# Substitutions in a helical minibinder against a DUF427 protein

A loop glutamate, with an aspartate immediately beside it, marked the binding site on the target, a DUF427 domain-containing protein. Elsewhere in the site lay a patch of leucine, isoleucine and tyrosine side chains. The starting design, a minibinder of 64 residues, rested two helices on this surface.

Target sequence: MIKVMFNNTLIAETNNCIAVEGNYYFPLEDVMIKYLGKSDYHTVCPWKGDGSYYNLKAEGKVVENAAWYYPEPKEEAKKIKNYIAFDKKVFNISEE

Starting binder sequence: SINKAVADTYQDAMDVVSERLRALGDLGDPRYAAEQQAFRAILRALREERDIHRERWEREEAAQ

All structures and outcomes described here were predicted by computer, and none was tested experimentally. Each design carried one substitution in the binder and was compared with the parent, meaning the best design up to that point.

1. The first design changed leucine 43 to histidine in the binder's second helix, where the leucine lay against target Glu29. Given this substitution, the model expected greatly diminished binding. No reliable arrangement of the complex emerged, so the histidine's contacts could not be read. A polar, rigid ring may have been a poor replacement for leucine against the methylene groups of the glutamate.

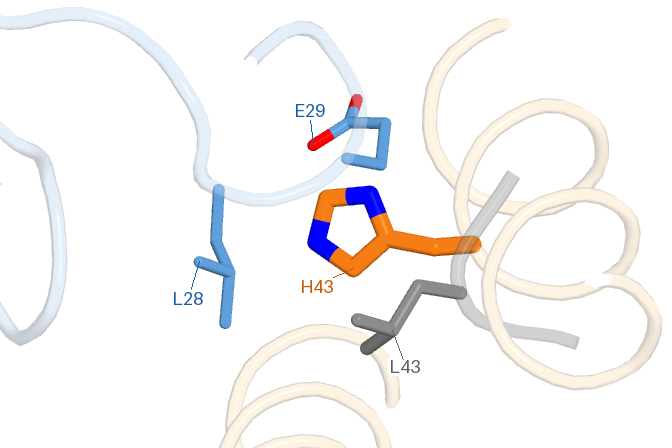
Leucine 43 to histidine, with the old side chain in gray, the new one in orange, and target Leu28 and Glu29 in blue. In every panel, a dashed line is a polar contact in that particular model; the text goes by what most predictions agree on, which may be fewer bonds.

2. A turn earlier in that helix, the substitution was arginine 40 to lysine. The arginine had hydrogen-bonded to the backbone of target Glu29 and Val31 and touched target Ile33. The predicted interaction benefited, and this design became the parent. Lysine kept the bond to Val31 and lay against Glu29, suggesting that a slimmer chain fitted this loop better than one ending in a broad guanidinium group.

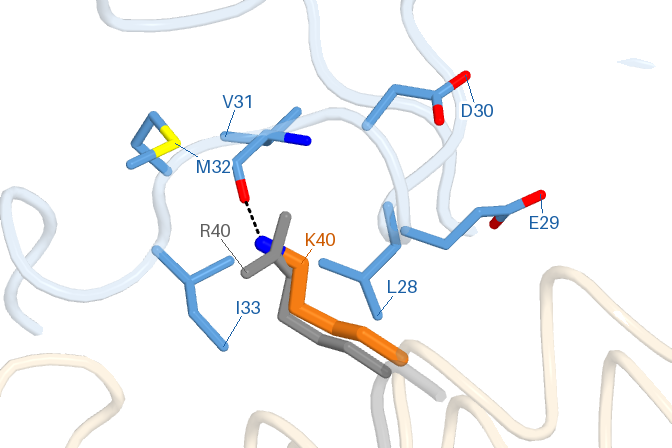
Arginine 40 to lysine, beside the target segment from Leu28 to Ile33.

3. The next design changed arginine 47 to lysine. This second-helix arginine rested on target Glu29 and formed salt bridges with both Glu29 and Asp30. The effect on computed binding was strongly negative, and the variant could not be placed on the target with confidence. Since lysine preserved the charge, the acidic pair probably also required arginine's reach or its ability to donate hydrogen bonds in several directions.

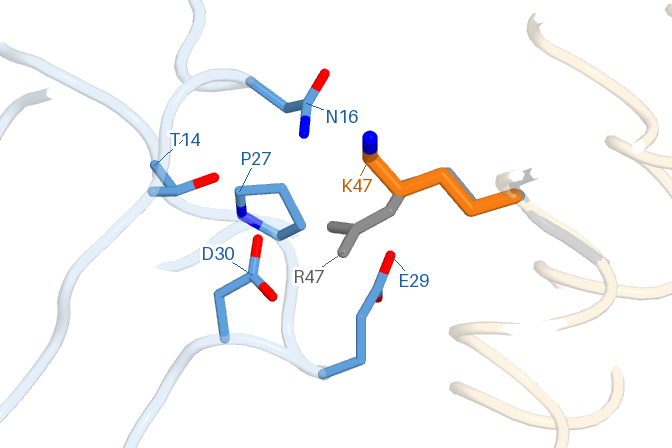
Arginine 47 to lysine, with the variant laid onto the parent's pose near target Asn16, Glu29 and Asp30.

4. The same partner of target Glu29 and Asp30 was replaced in another way, arginine 47 to histidine. Introduced into the parent, the change severely impaired modelled binding. The position of the binder was again uncertain. Histidine is short and mostly uncharged at neutral pH, so it presumably could not sustain the salt bridges.

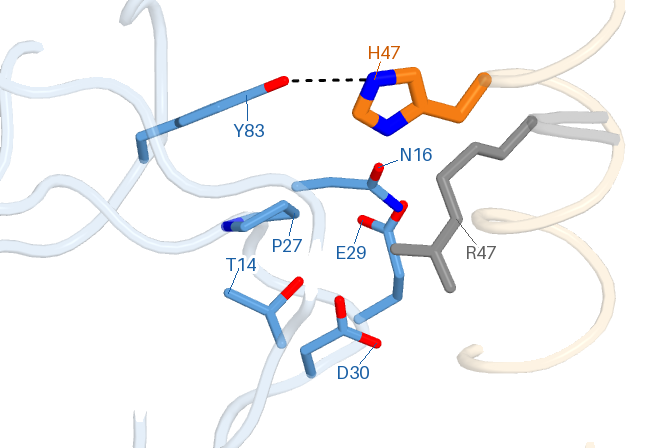
Arginine 47 to histidine, near target Asn16, Glu29, Asp30 and Tyr83.

5. Near the end of the first helix, changing aspartate 26 to tyrosine replaced a residue that hydrogen-bonded to the backbone of target Lys38. Binding was expected to be essentially unaltered, and the parent was retained. The tyrosine found no lasting partner on the target, which implied that the original bond had contributed little.

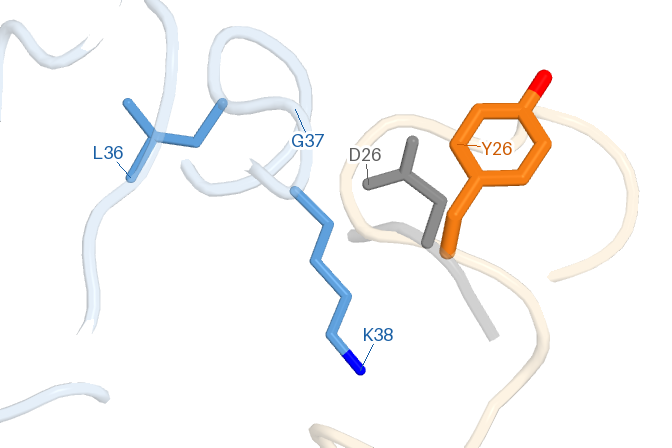
Aspartate 26 to tyrosine, with target Leu36, Gly37 and Lys38.

6. Another first-helix design changed arginine 22 to isoleucine. The arginine had leaned on target Tyr69 and hydrogen-bonded to target Asn82. The modelled interaction benefited, and the substitution was carried forward. Isoleucine packed against both residues and also target Leu28, while binder Ser18 gained a hydrogen bond to Asn82. A compact hydrocarbon side chain apparently suited this largely nonpolar patch, leaving the polar bonding to a neighbor.

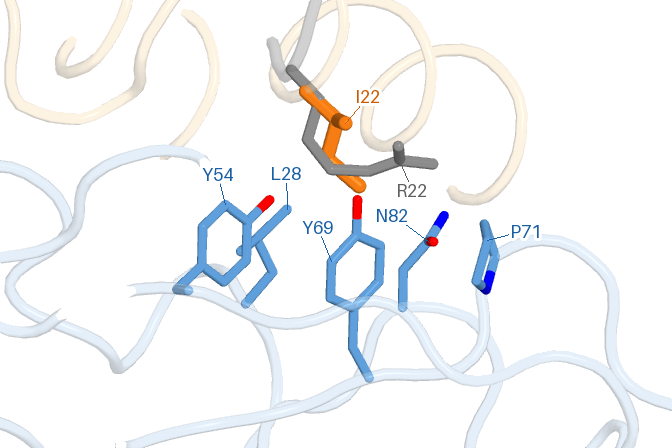
Arginine 22 to isoleucine, among target Leu28, Tyr54, Tyr69 and Asn82.

7. Changing isoleucine 22 to serine then put a small polar residue where the parent touched target Leu28, Tyr69 and Asn82. The predicted effect on binding was sharply negative. That packing vanished, and the serine's backbone bonded to target Lys38 instead. Binder Asp15 and Ser18 parted from target Lys81 and Asn82, respectively, while binder Arg47 reached target Asn16. Such scattered changes suggested that the binder had shifted on losing a hydrophobic anchor.

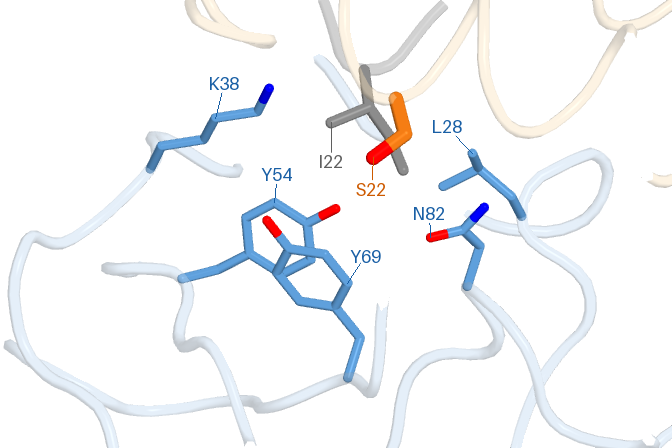
Isoleucine 22 to serine, with target Leu28, Lys38, Tyr69 and Asn82.

8. Earlier in the first helix, the substitution of aspartate 15 to glutamate lengthened a side chain that touched target Lys81. Placed in the parent, it did not appreciably alter computed binding and was not kept. Glutamate met the same lysine, whose flexibility probably accommodated either acid.

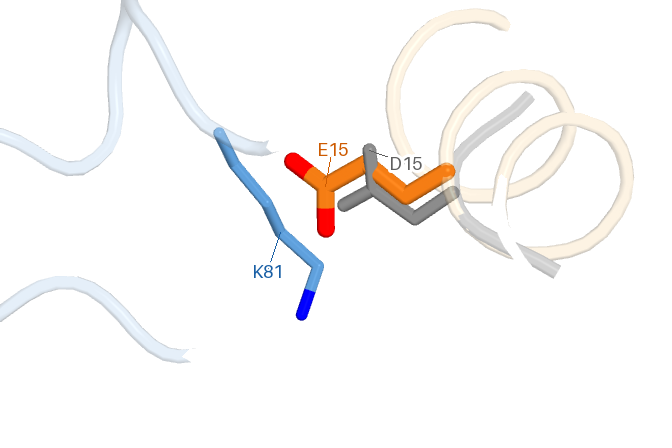
Aspartate 15 to glutamate, beside target Lys81.

9. The following design changed glutamate 48 to isoleucine, at a second-helix position without a persistent target contact. The model expected much the same binding, and the parent stood. Isoleucine also stayed clear of the target, the likely reason that so different a side chain mattered so little.

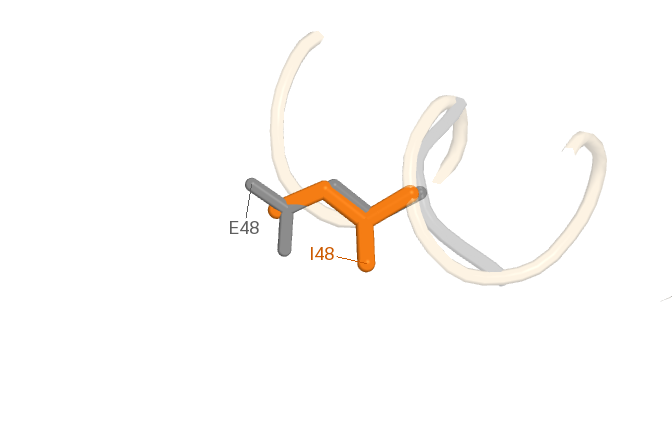
Glutamate 48 to isoleucine, with no target residue near enough to be drawn.

10. At the end of the first helix came leucine 27 to isoleucine, where the parent's leucine contacted target Ile33, Leu36 and Tyr54. The interaction was predicted to benefit, making this design the parent. Isoleucine kept those contacts and added target Gly37, and binder Asp26 settled against target Lys38. However, binder Ser18 lost target Asn82, and binder Ile22 lost target Tyr69. Branching nearer the backbone may have seated the helix end better, although this mixed exchange did not clearly explain the gain.

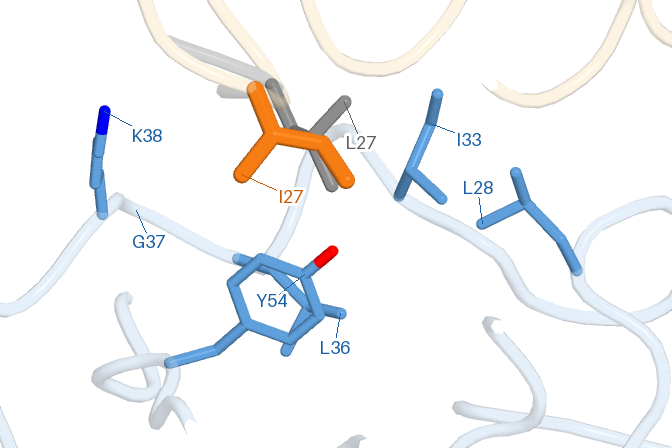
Leucine 27 to isoleucine, with target Ile33, Leu36, Gly37, Lys38 and Tyr54.

11. The next substitution was arginine 47 to phenylalanine. In this parent, the arginine touched target Asn16 as well as pairing with target Glu29 and Asp30. The effect on modelled binding was heavily negative, and no dependable bound structure was obtained. An aromatic ring offers carboxylates neither a positive charge nor conventional hydrogen bonds, which reinforced the inference that the guanidinium group was needed.

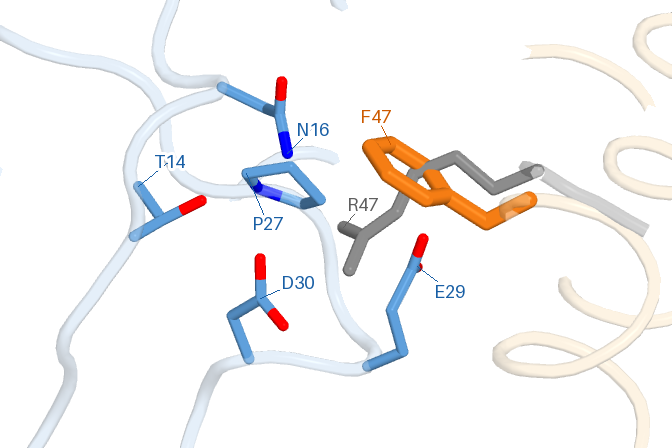
Arginine 47 to phenylalanine, near target Asn16, Pro27, Glu29 and Asp30.

12. Changing isoleucine 22 to tyrosine enlarged a residue that now lay against target Leu28 and Asn82. Swapped into the parent, tyrosine greatly impaired predicted binding. It touched only target Tyr69, perhaps because its ring could not fit where isoleucine had sat. Together with the arginine and serine variants, this pointed to a preference for a nonpolar side chain of moderate size.

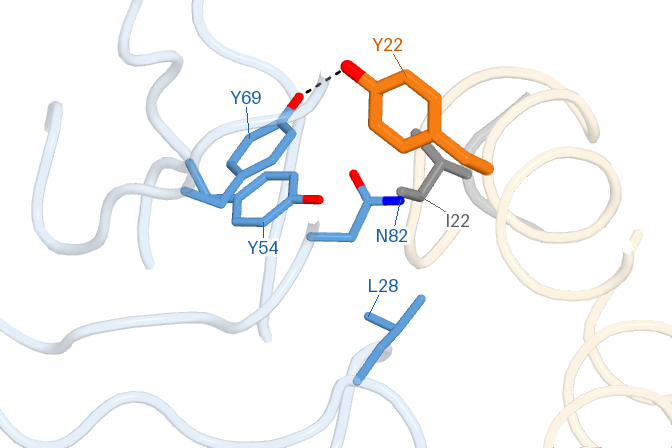
Isoleucine 22 to tyrosine, among target Leu28, Tyr54, Tyr69 and Asn82.

13. A further design changed glycine 25 to isoleucine in the first helix, where the glycine had made no consistent contact with the target. Given this substitution, the model expected improved binding, and the design became the parent. The new side chain covered target Ile33 and Tyr54, while binder Ile27 withdrew from both and from target Gly37. Binder Ser18 and Ile22 regained target Asn82 and Tyr69, respectively, and binder Asp26 hydrogen-bonded to Tyr54. Isoleucine probably reached the hydrophobic patch from a better position, and replacing flexible glycine may also have steadied the helix.

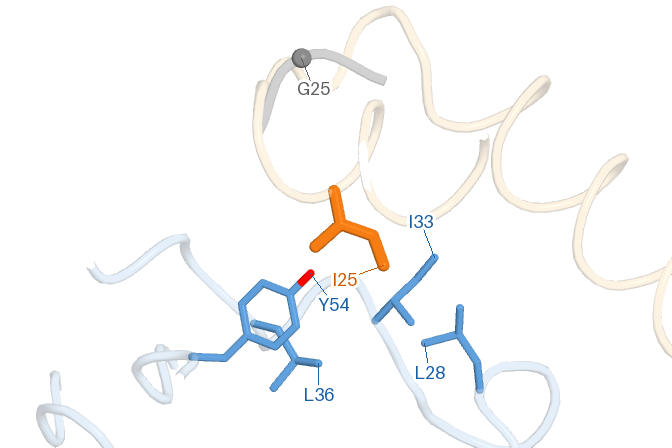
Glycine 25 to isoleucine, with the old binder laid onto the new pose beside target Leu28, Ile33, Leu36 and Tyr54.

14. The substitution of glutamate 19 to alanine shortened a first-helix residue that formed a salt bridge with target Lys81. The computed interaction was largely unaffected, and the parent was kept. Alanine merely brushed target Asn82. The bridge was presumably worth little, as is common when water competes for the charged groups.

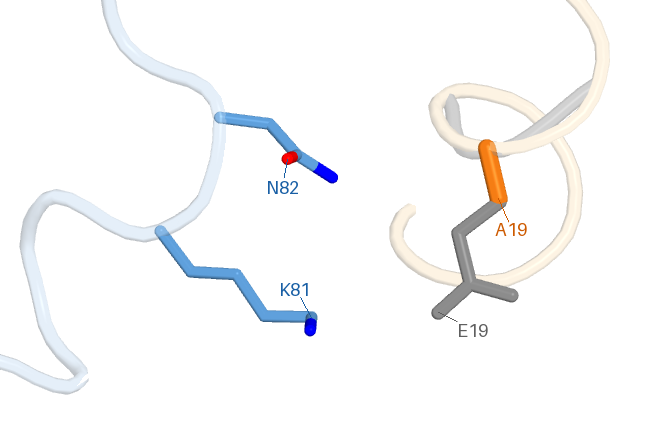
Glutamate 19 to alanine, near target Lys81 and Asn82.

15. Changing aspartate 26 to asparagine neutralized a residue that by now touched target Lys38 and hydrogen-bonded to target Tyr54. The predicted effect on binding was about neutral, so aspartate stayed. Asparagine preserved both interactions, suggesting that neither depended on a negative charge.

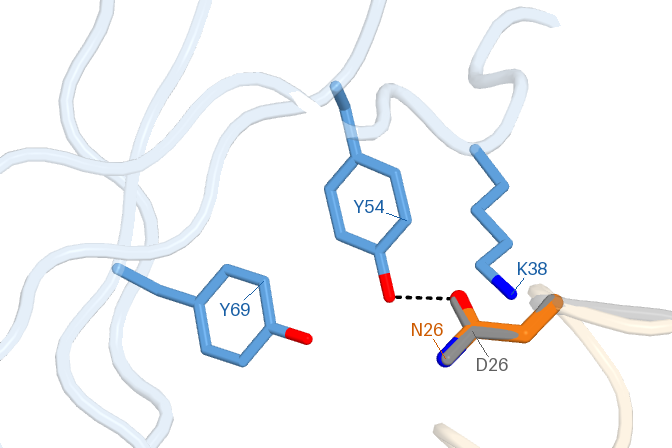
Aspartate 26 to asparagine, with target Lys38, Tyr54 and Tyr69.

16. In the second helix, the next design changed glutamine 36 to methionine, at a position resting on target Ile33. Introduced into the parent, methionine left modelled binding about the same and was not adopted. It lay on the same isoleucine, so a flexible chain of similar length seemed sufficient, whether its tip was polar or not.

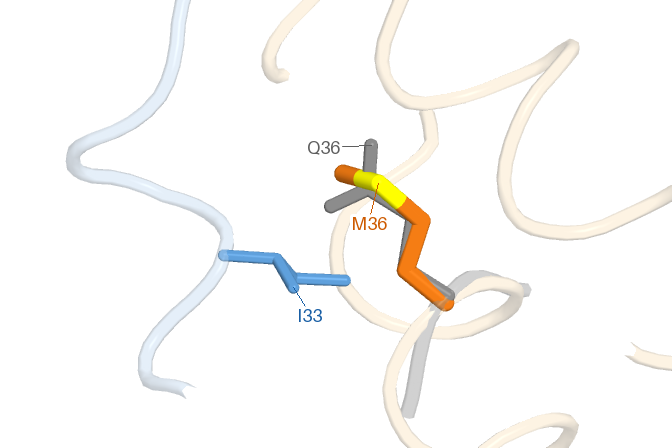
Glutamine 36 to methionine, beside target Ile33.

17. The substitution of lysine 40 to methionine replaced a residue that lay along target Glu29 and Ile33 and hydrogen-bonded to the backbone of target Val31. Expected binding was essentially unaltered, and lysine was retained. Methionine kept the packing without the hydrogen bond. Lysine's earlier advantage over arginine therefore probably owed more to its slender shape than to its amino group.

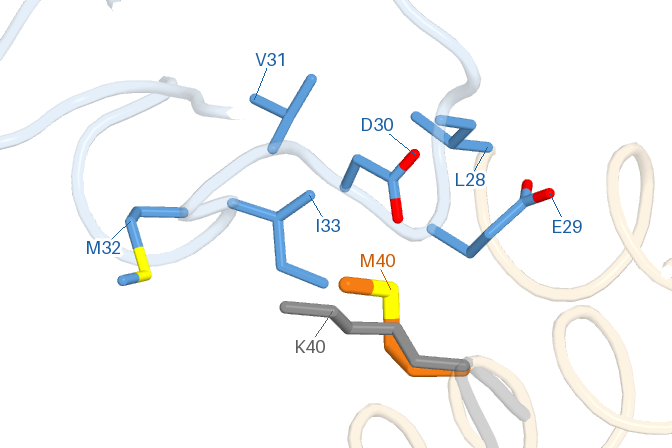
Lysine 40 to methionine, beside the target segment from Leu28 to Ile33.

The best design overall was design 13, which combined arginine 40 to lysine, arginine 22 to isoleucine, leucine 27 to isoleucine and glycine 25 to isoleucine. Its predicted binding ranked far above that of the starting design, and its interface was modelled with confidence.

Final binder sequence: SINKAVADTYQDAMDVVSERLIALIDIGDPRYAAEQQAFKAILRALREERDIHRERWEREEAAQ

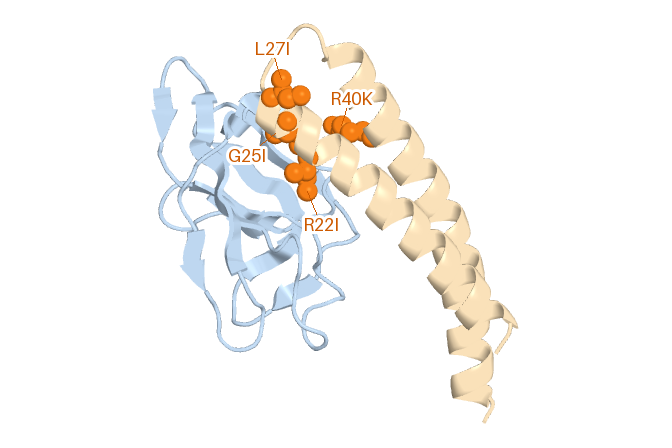
The final complex, with the target in pale blue, the binder in pale orange, and side chains that differ from the start as orange spheres.

At the target's acidic loop, the predictions favored arginine at binder position 47, pairing with target Glu29 and Asp30, and leucine at position 43 against Glu29. Binder Arg44 also engaged this loop but was never varied. Position 40 was best served by a slender chain, either lysine or methionine.

Over the target's hydrophobic patch of Leu28, Ile33, Tyr54 and Tyr69, the predictions favored isoleucine at binder positions 22 and 25, alongside the unvaried Leu21. Isoleucine was also preferred to leucine at position 27, although that comparison preceded the transfer of much of its packing to Ile25. Binder positions 15, 19, 26, 36 and 48 tolerated the substitutions tried. The choices to avoid, according to the model, were lysine, histidine or phenylalanine at position 47, histidine at position 43, and either a small polar serine or a bulky tyrosine at position 22.